Q: The target is an exosome subunit from Nitrososphaeria, possibly a single domain of it, with this sequence: MFSSLDISILVHATEDENKILNHILENFRLPTNVVTIDCVKTEGHWKNPIMRLIVSTSSDIERLYTDLCNQLRINYGSEDLDKYLKNNLDERGSLYIRLDKQKLCARTILLSDTDAVRMIFKKKGKFEK

The starting design is a 63-residue minibinder: PSLIEKLRRLLEAFPDFEVEEKPDGFAVRRKRTGARLRVPLDPDAVDEARVIKFVRWFAEYMQ

Backbone model:
């Protein structure tokens, strides 16, 4: 169903990008052999410590999606999860799941609309390939 | 020495990794797998210590 995943994280001045990435990569068991990490939109790059990181992979996407949805179903129930997923699927078939960054760093997978780690599952399309 | 030279020296301890210079920054790539860290740079505004720490983390984690 999905062909790729982008994980977008905003790293604030008081946060450590290495620690946050360790938690994200560990929590989702990302396939490190094909991961691309992009640093984007740093003010003065590394002088002003607000940083956006985009972790991208096109490997093992079905497992990543299934594992995430299984955990969310445990935490929220199938009815609420299905409603969330339907409401966050765009017209191109991309699915946006926003996770609480601080809870994720504490090894808990919870949905959030604020200070979120954005999981963007994308379908195969002409602009992706 | 430039930041890129410092990174290449760091990566002597990680022979499966190389620095690829880019017009607006650099990438560090694991040769064996293609895993990549891409970093934009403004030479006049970079915190080299933070960048070096991040590259070391990447090489250690992906190793």
């Amino acid at each position: 169903m999905f062909s790729s995943l982008d994980i977008s994280i905003l790293v604030h001045a008081t946060e450590d990008e290495n620690k946050i990435l360790n938690h994200i990569l560990e929590n989702f068991r990302l396939p490190t052999n094909v991961v691309t990490i992009d640093c984007v939109k740093t003010e003065g790059h590394w002088k002003n410590p607000i940083m956006r990181l985009i972790v991208s992979t096109s490997s093992d996407i079905e497992r990543l999606y299934t594992d995430l949805c299984n955990q969310l179903r445990i935490n929220y129930g199938s009815e609420d999860l299905d409603k969330y997923l339907k409401n966050n699927l765009d017209e191109r078939g991309s699915l946006y799941i926003r996770l609480d960054k601080q809870k994720l760093c504490a090894r808990t997978i919870l949905l959030s609309d604020t200070d979120a780690v954005r999981m963007i599952f994308k379908k195969k399309g002409k602009f992706e390939k | 020495p430039s930041l890129i030279e410092k990174l290449r020296r760091l990566l002597e301890a990680f022979p499966d990794f190389e620095v690829e210079e880019k017009p607006d920054g650099f990438a560090v790539r694991r040769k064996r797998t293609g895993a990549r860290l891409r970093v934009p740079l403004d030479p006049d505004a970079v915190d080299e210590a933070r960048v070096i720490k991040f590259v070391r983390w990447f090489a250690e984690y992906m190793q």

Where on the target does it sit?

A: It covers an exposed strand edge, around target Ile37 and Cys39, and the neighbouring helix bearing Glu17, Leu21 and Leu25. The binder's third strand pairs with that edge, and its second helix lies alongside. All structures and binding outcomes here are computed predictions, not measurements. Each round modifies the incumbent, the best design so far, and substitutions carry forward only if the variant outranks it.

Q: What does V39E do?

A: It ranks lower. Binder Val39, on the third strand, only grazes target Cys39, and with glutamate the model cannot place the binder reliably. A charge may be unwelcome beside that largely nonpolar residue.

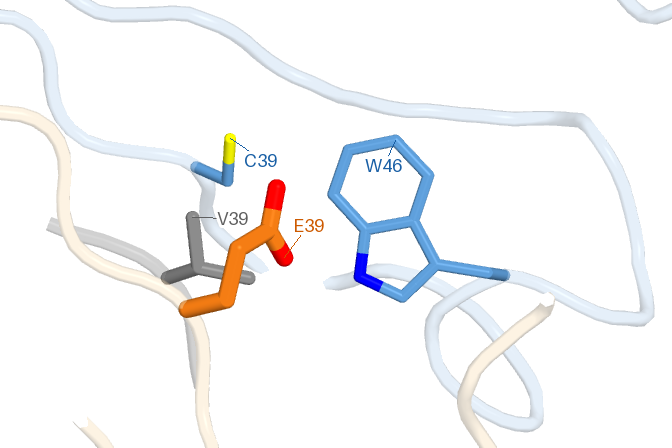
V39E overlaid on the earlier pose, with the old side chain gray, the new one orange, and target Cys39 and Trp46 blue. These views use one predicted model apiece and draw its polar contacts as dashes; a bond that most other predictions lack is treated as absent in the text.

Q: How about R50K with F54R?

A: Predicted binding is far weaker, with no dependable placement. In the incumbent's second helix, Arg50 forms a salt bridge with target Glu17 and rests on Met51, while binder Phe54 nestles among target Glu17, Leu21, Cys39 and Leu53. Burying arginine in that mostly greasy patch is probably costly, though the two effects cannot be separated.

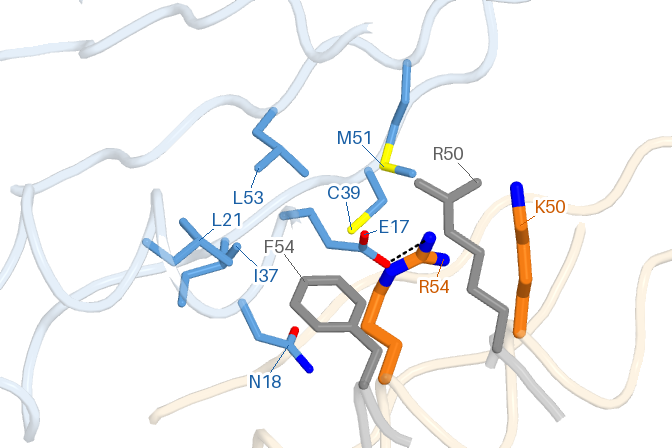
F54R and R50K near target Glu17, Leu21, Met51 and Leu53.

Q: And F54Y alone?

A: It ranks worse, and its position on the target becomes uncertain. Tyrosine keeps the ring and adds only a hydroxyl, so the patch around target Leu21 and Leu53 may lack room or a partner for that polar group.

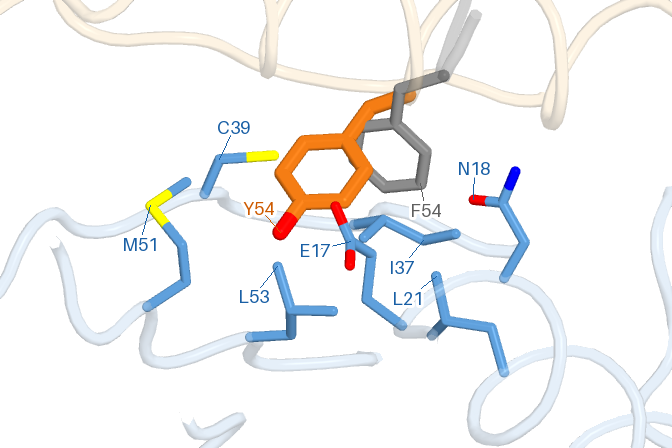
F54Y among target Glu17, Leu21, Cys39 and Leu53.

Q: What happens with R38E?

A: Predicted affinity decreases sharply, and no clear complex emerges. Binder Arg38 pairs its backbone with target Ile37 and Cys39, and its side chain forms a salt bridge with target Asp38. Glutamate presumably turns that attraction into repulsion.

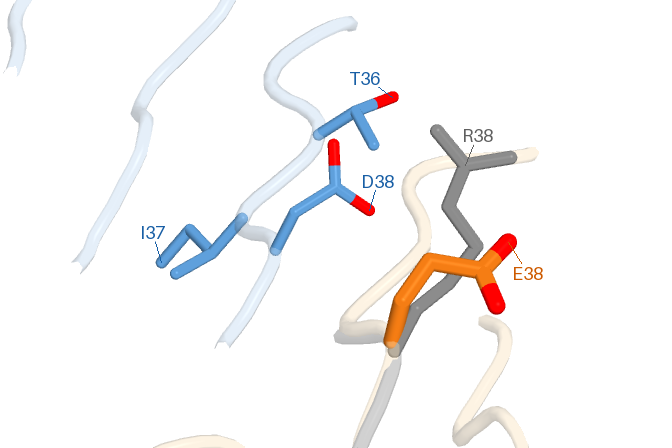
R38E overlaid on the earlier pose, beside target Thr36, Ile37 and Asp38.

Q: What about R38P with R50H?

A: The variant is far less likely to bind, by the model, which finds no convincing fit. Proline lacks the backbone NH used in strand pairing, and the arginines that bridge to target Asp38 and Glu17 are both gone. Either substitution could contribute.

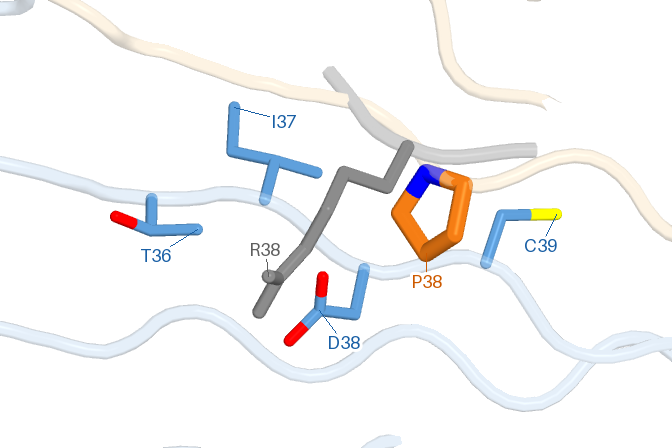
R38P opposite target Thr36, Ile37, Asp38 and Cys39.

Q: How does L41Y fare?

A: It ranks about the same, so the start remains the incumbent. Neither leucine nor tyrosine keeps a steady hold on the target from this binder loop. Binder Arg36 gains a contact with target Thr36, without evident benefit.

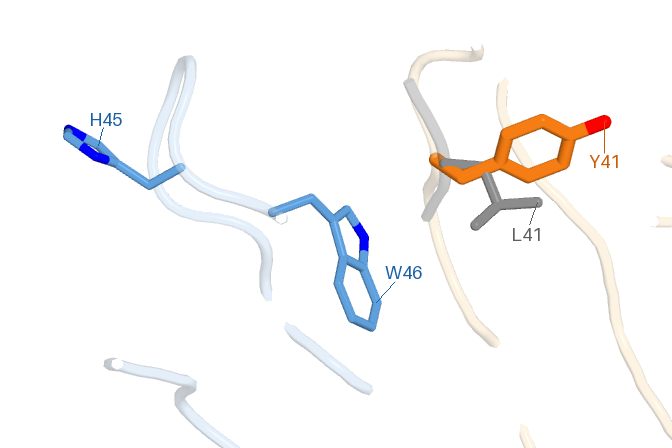
L41Y shown with target His45 and Trp46.

Q: And V39M?

A: It ranks far higher and becomes the incumbent. Where valine only brushes target Cys39, methionine settles against it. The longer, flexible, nonpolar side chain seems to fill space that valine cannot reach, without the charge of glutamate.

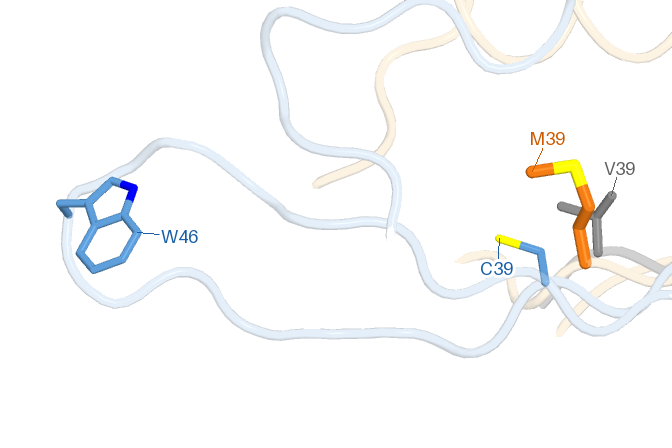
V39M beside target Cys39 and Trp46.

Q: With Met39 in the binder, what do F58K and Y61E do?

A: Predicted binding is much weaker, and the binder sits differently. In the incumbent's second helix, Phe58 covers target Ile37, and Tyr61 lies against target Leu25 and Thr32. The new lysine merely skims target Trp46 and Asn48, and the glutamate has no lasting contact. Exchanging both rings for charges probably removes the nonpolar surface that seats this helix.

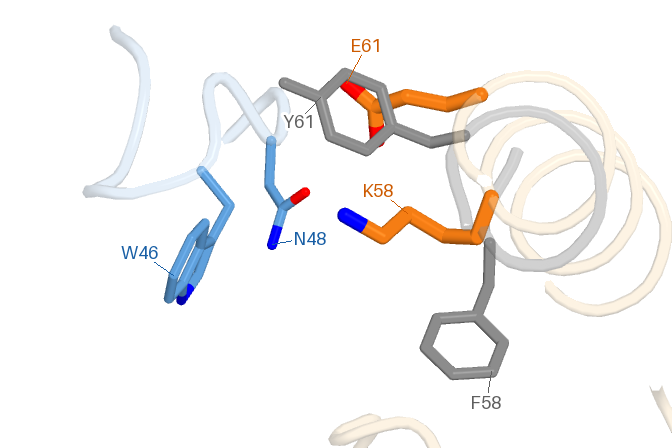
F58K and Y61E with target Trp46 and Asn48, the old binder overlaid on the new pose.

Q: What of R38Y with K53R?

A: That pair ranks far worse and has no reliable placement. Binder Arg38 and Lys53 form salt bridges with target Asp38 and Asp16, respectively. Tyrosine removes a charge whereas arginine keeps one, making R38Y the likelier cause, though this round does not isolate it.

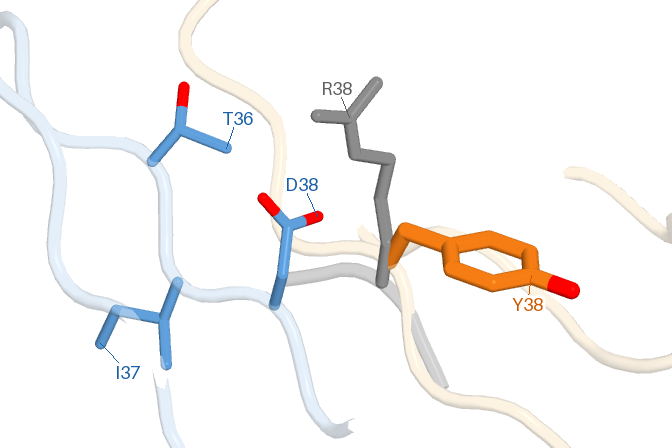
R38Y overlaid on the earlier pose, near target Thr36, Ile37 and Asp38.

Q: And R38L with Y61E?

A: Predicted affinity decreases greatly, leaving the complex ill defined. Leucine cannot replace the salt bridge to target Asp38, and glutamate is probably a poor substitute for a ring against target Leu25 and Thr32. Their separate costs are unknown.

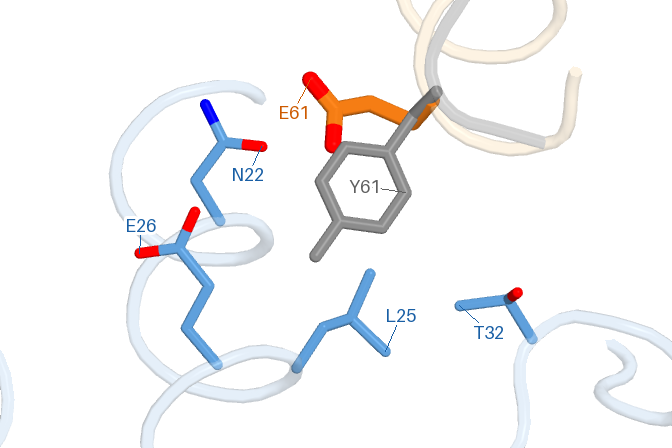
Y61E overlaid on the earlier pose, near target Asn22, Leu25, Glu26 and Thr32.

Q: How do L37K and Y61N compare with the incumbent?

A: They rank far lower, with no trustworthy arrangement. Binder Leu37 normally leans on target Ile37, and binder Tyr61 on target Leu25 and Thr32. A charged lysine and a small polar asparagine plausibly strip away hydrophobic cover at both places.

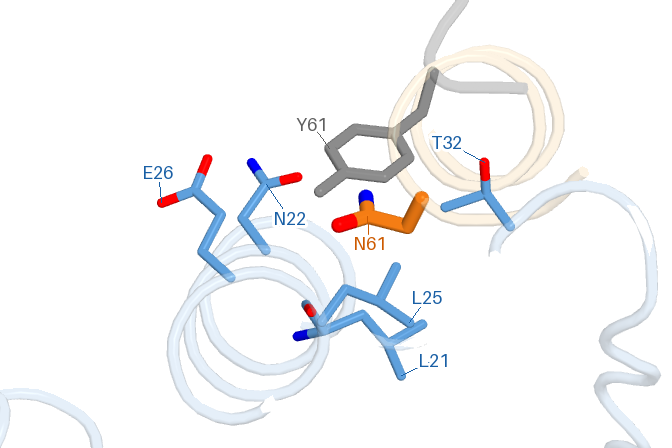
Y61N overlaid on the earlier pose, near target Asn22, Leu25 and Thr32.

Q: What comes of P40E with Y61R?

A: Predicted binding is stronger, and both substitutions join the incumbent. Binder Pro40 rests on target Cys39 and Lys41 but has no backbone NH to donate. Its replacement makes a backbone hydrogen bond with target Cys39 and touches Val40. Binder Arg61 gives up tyrosine's contact with target Thr32, keeps Leu25 and hydrogen-bonds to Asn22. Binder Gly34 and Ala35 also gain backbone bonds to target Asn33. Longer strand pairing may explain the gain, but neither substitution can be credited alone.

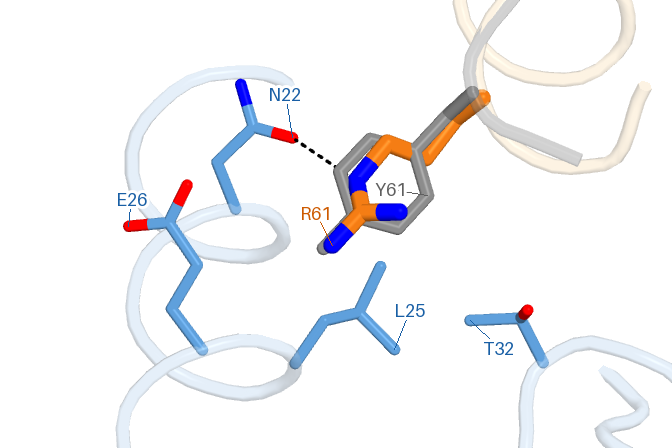
Y61R beside target Asn22, Leu25, Glu26 and Thr32.

Q: What does F54N do to this incumbent?

A: By the model, it is much less likely to bind, and no clear placement survives. Asparagine is probably too small and polar to replace a ring lodged against target Glu17, Leu21 and Leu53.

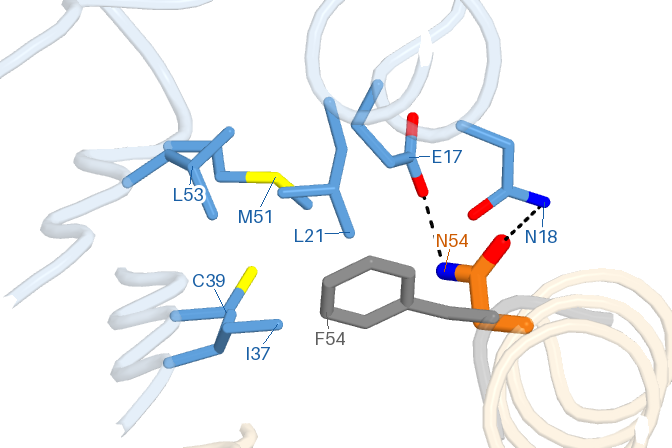
F54N among target Glu17, Leu21, Cys39 and Leu53.

Q: How about M39I with K53Y?

A: The variant ranks lower. Isoleucine still meets target Cys39 and adds Trp46, but tyrosine trades the salt bridge with target Asp16 for a glancing touch on Asn18. Binder Gly34 also loses its bond to target Asn33. The missing charge pair may be responsible, although isoleucine's branched shape could matter too.

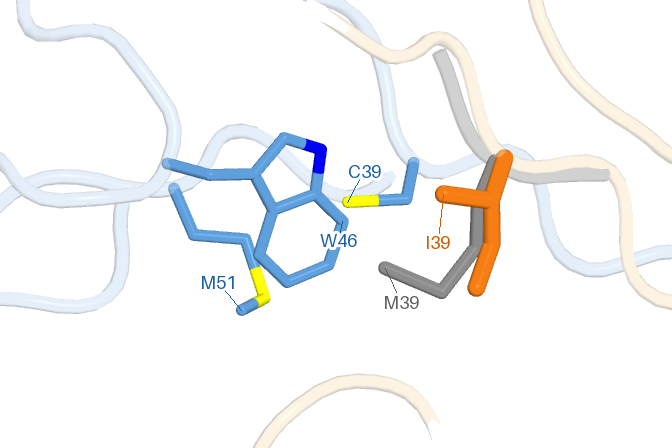
M39I beside target Cys39, Trp46 and Met51.

Q: And R36V with E40I?

A: Predicted affinity is essentially unchanged, so neither is kept. Like the arginine before it, valine bonds through its backbone to target Val35 and Ile37 and touches Thr36. Isoleucine likewise preserves glutamate's backbone bond to target Cys39 and contact with Val40. Some contacts shift elsewhere, but these two positions appear to work mainly through their backbones.

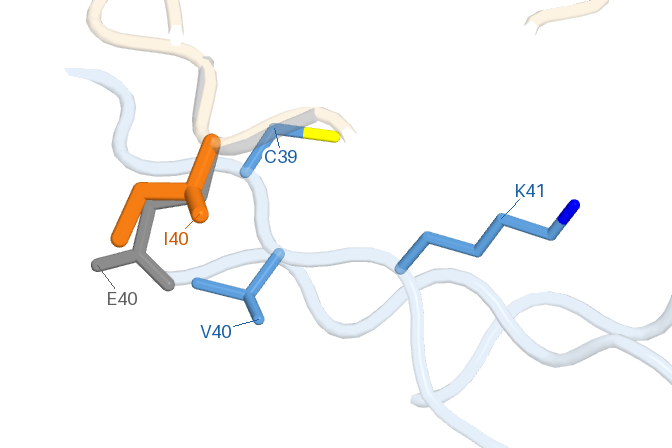
E40I opposite target Cys39, Val40 and Lys41.

Q: What about K53Q with R61L?

A: It ranks far worse. Glutamine loses the salt bridge with target Asp16 and scarcely reaches Asn18. Leucine stays against target Leu25 but cannot hydrogen-bond to Asn22, and binder Arg50 slips off target Met51. Together these losses suggest that the helix needs polar anchors as well as packing.

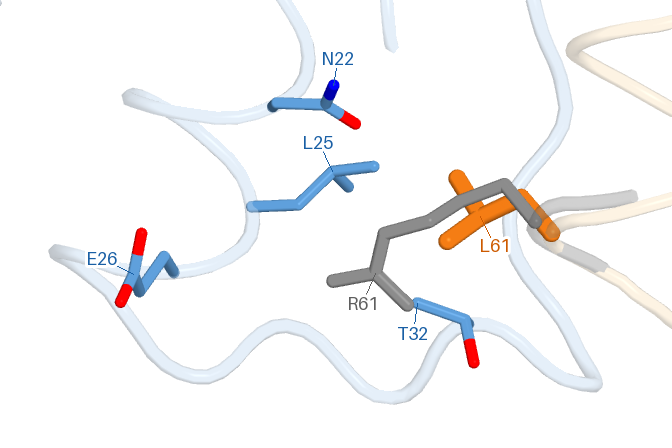
R61L beside target Asn22, Leu25, Glu26 and Thr32.

Q: How do L41Q and R50N fare?

A: Predicted binding is weaker. Binder Leu41 has only a faint contact with target Lys41 to lose. Asparagine still hydrogen-bonds to target Glu17, but lacks arginine's salt bridge and its packing against Glu17 and Met51, which seems the likelier cost.

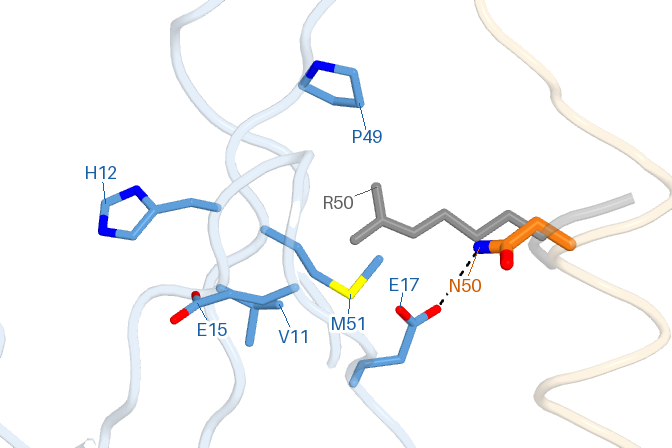
R50N near target Glu15, Glu17, Pro49 and Met51.

Q: And R50M with R61I?

A: Predicted affinity decreases. Methionine retains the packing against target Glu17 and Met51 but not the salt bridge. Isoleucine hardly reaches target Asn22 and Leu25, where arginine offers a hydrogen bond and close contact. Either loss could account for the result.

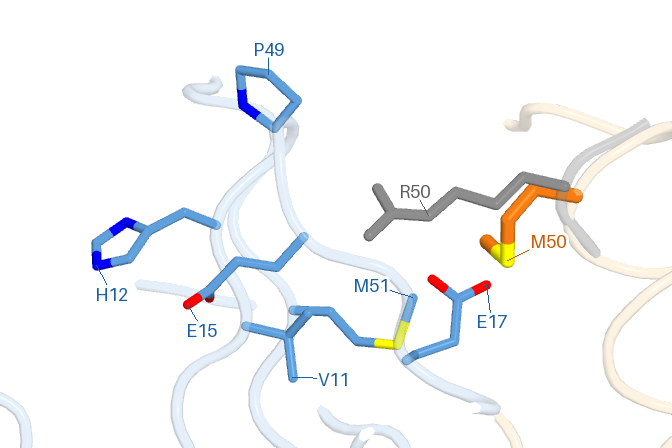
R50M near target Glu15, Glu17, Pro49 and Met51.

Q: Which design is best overall?

A: The one carrying V39M, P40E and Y61R ranks far higher than the start and has a confidently predicted interface. Its sequence is: PSLIEKLRRLLEAFPDFEVEEKPDGFAVRRKRTGARLRMELDPDAVDEARVIKFVRWFAERMQ

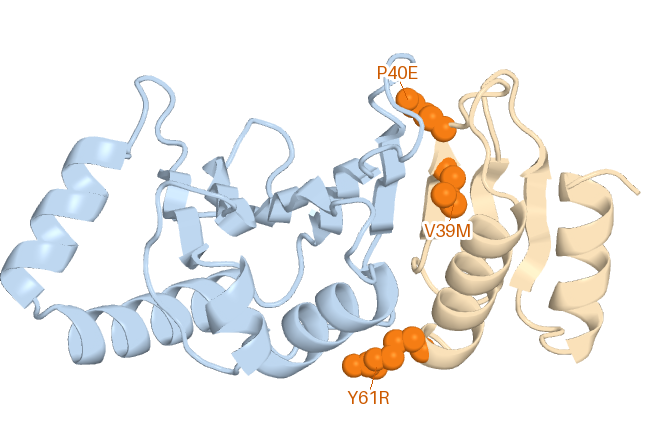
The final complex, with the target pale blue, the binder pale orange and side chains that differ from the start as orange spheres.

Q: So what does this target want from a binder?

A: The predictions favor backbone pairing along the target's edge from Asn33 to Cys39. Binder positions 36 and 40 tolerate different side chains, apparently provided that pairing survives. Binder position 38 favors arginine opposite target Asp38, and position 39 favors methionine against target Cys39, the clearest gain from a single substitution.

They also favor a hydrophobic centre: binder Phe54 against target Leu21 and Leu53, with binder Leu37 and Phe58 over target Ile37. Binder Trp57 and Met62 extend that surface, though no round tests them. Around it, binder Arg50, Lys53 and Arg61 reach target Glu17, Asp16 and Asn22, respectively. The support for these long, basic side chains, as for binder Leu37 and Phe58, comes from paired substitutions.

In the binder, the predictions argue against charges in the hydrophobic centre or glutamate at 39, even an added hydroxyl at 54, an acid or proline at 38, and removing the positive charges that face the target's acidic residues.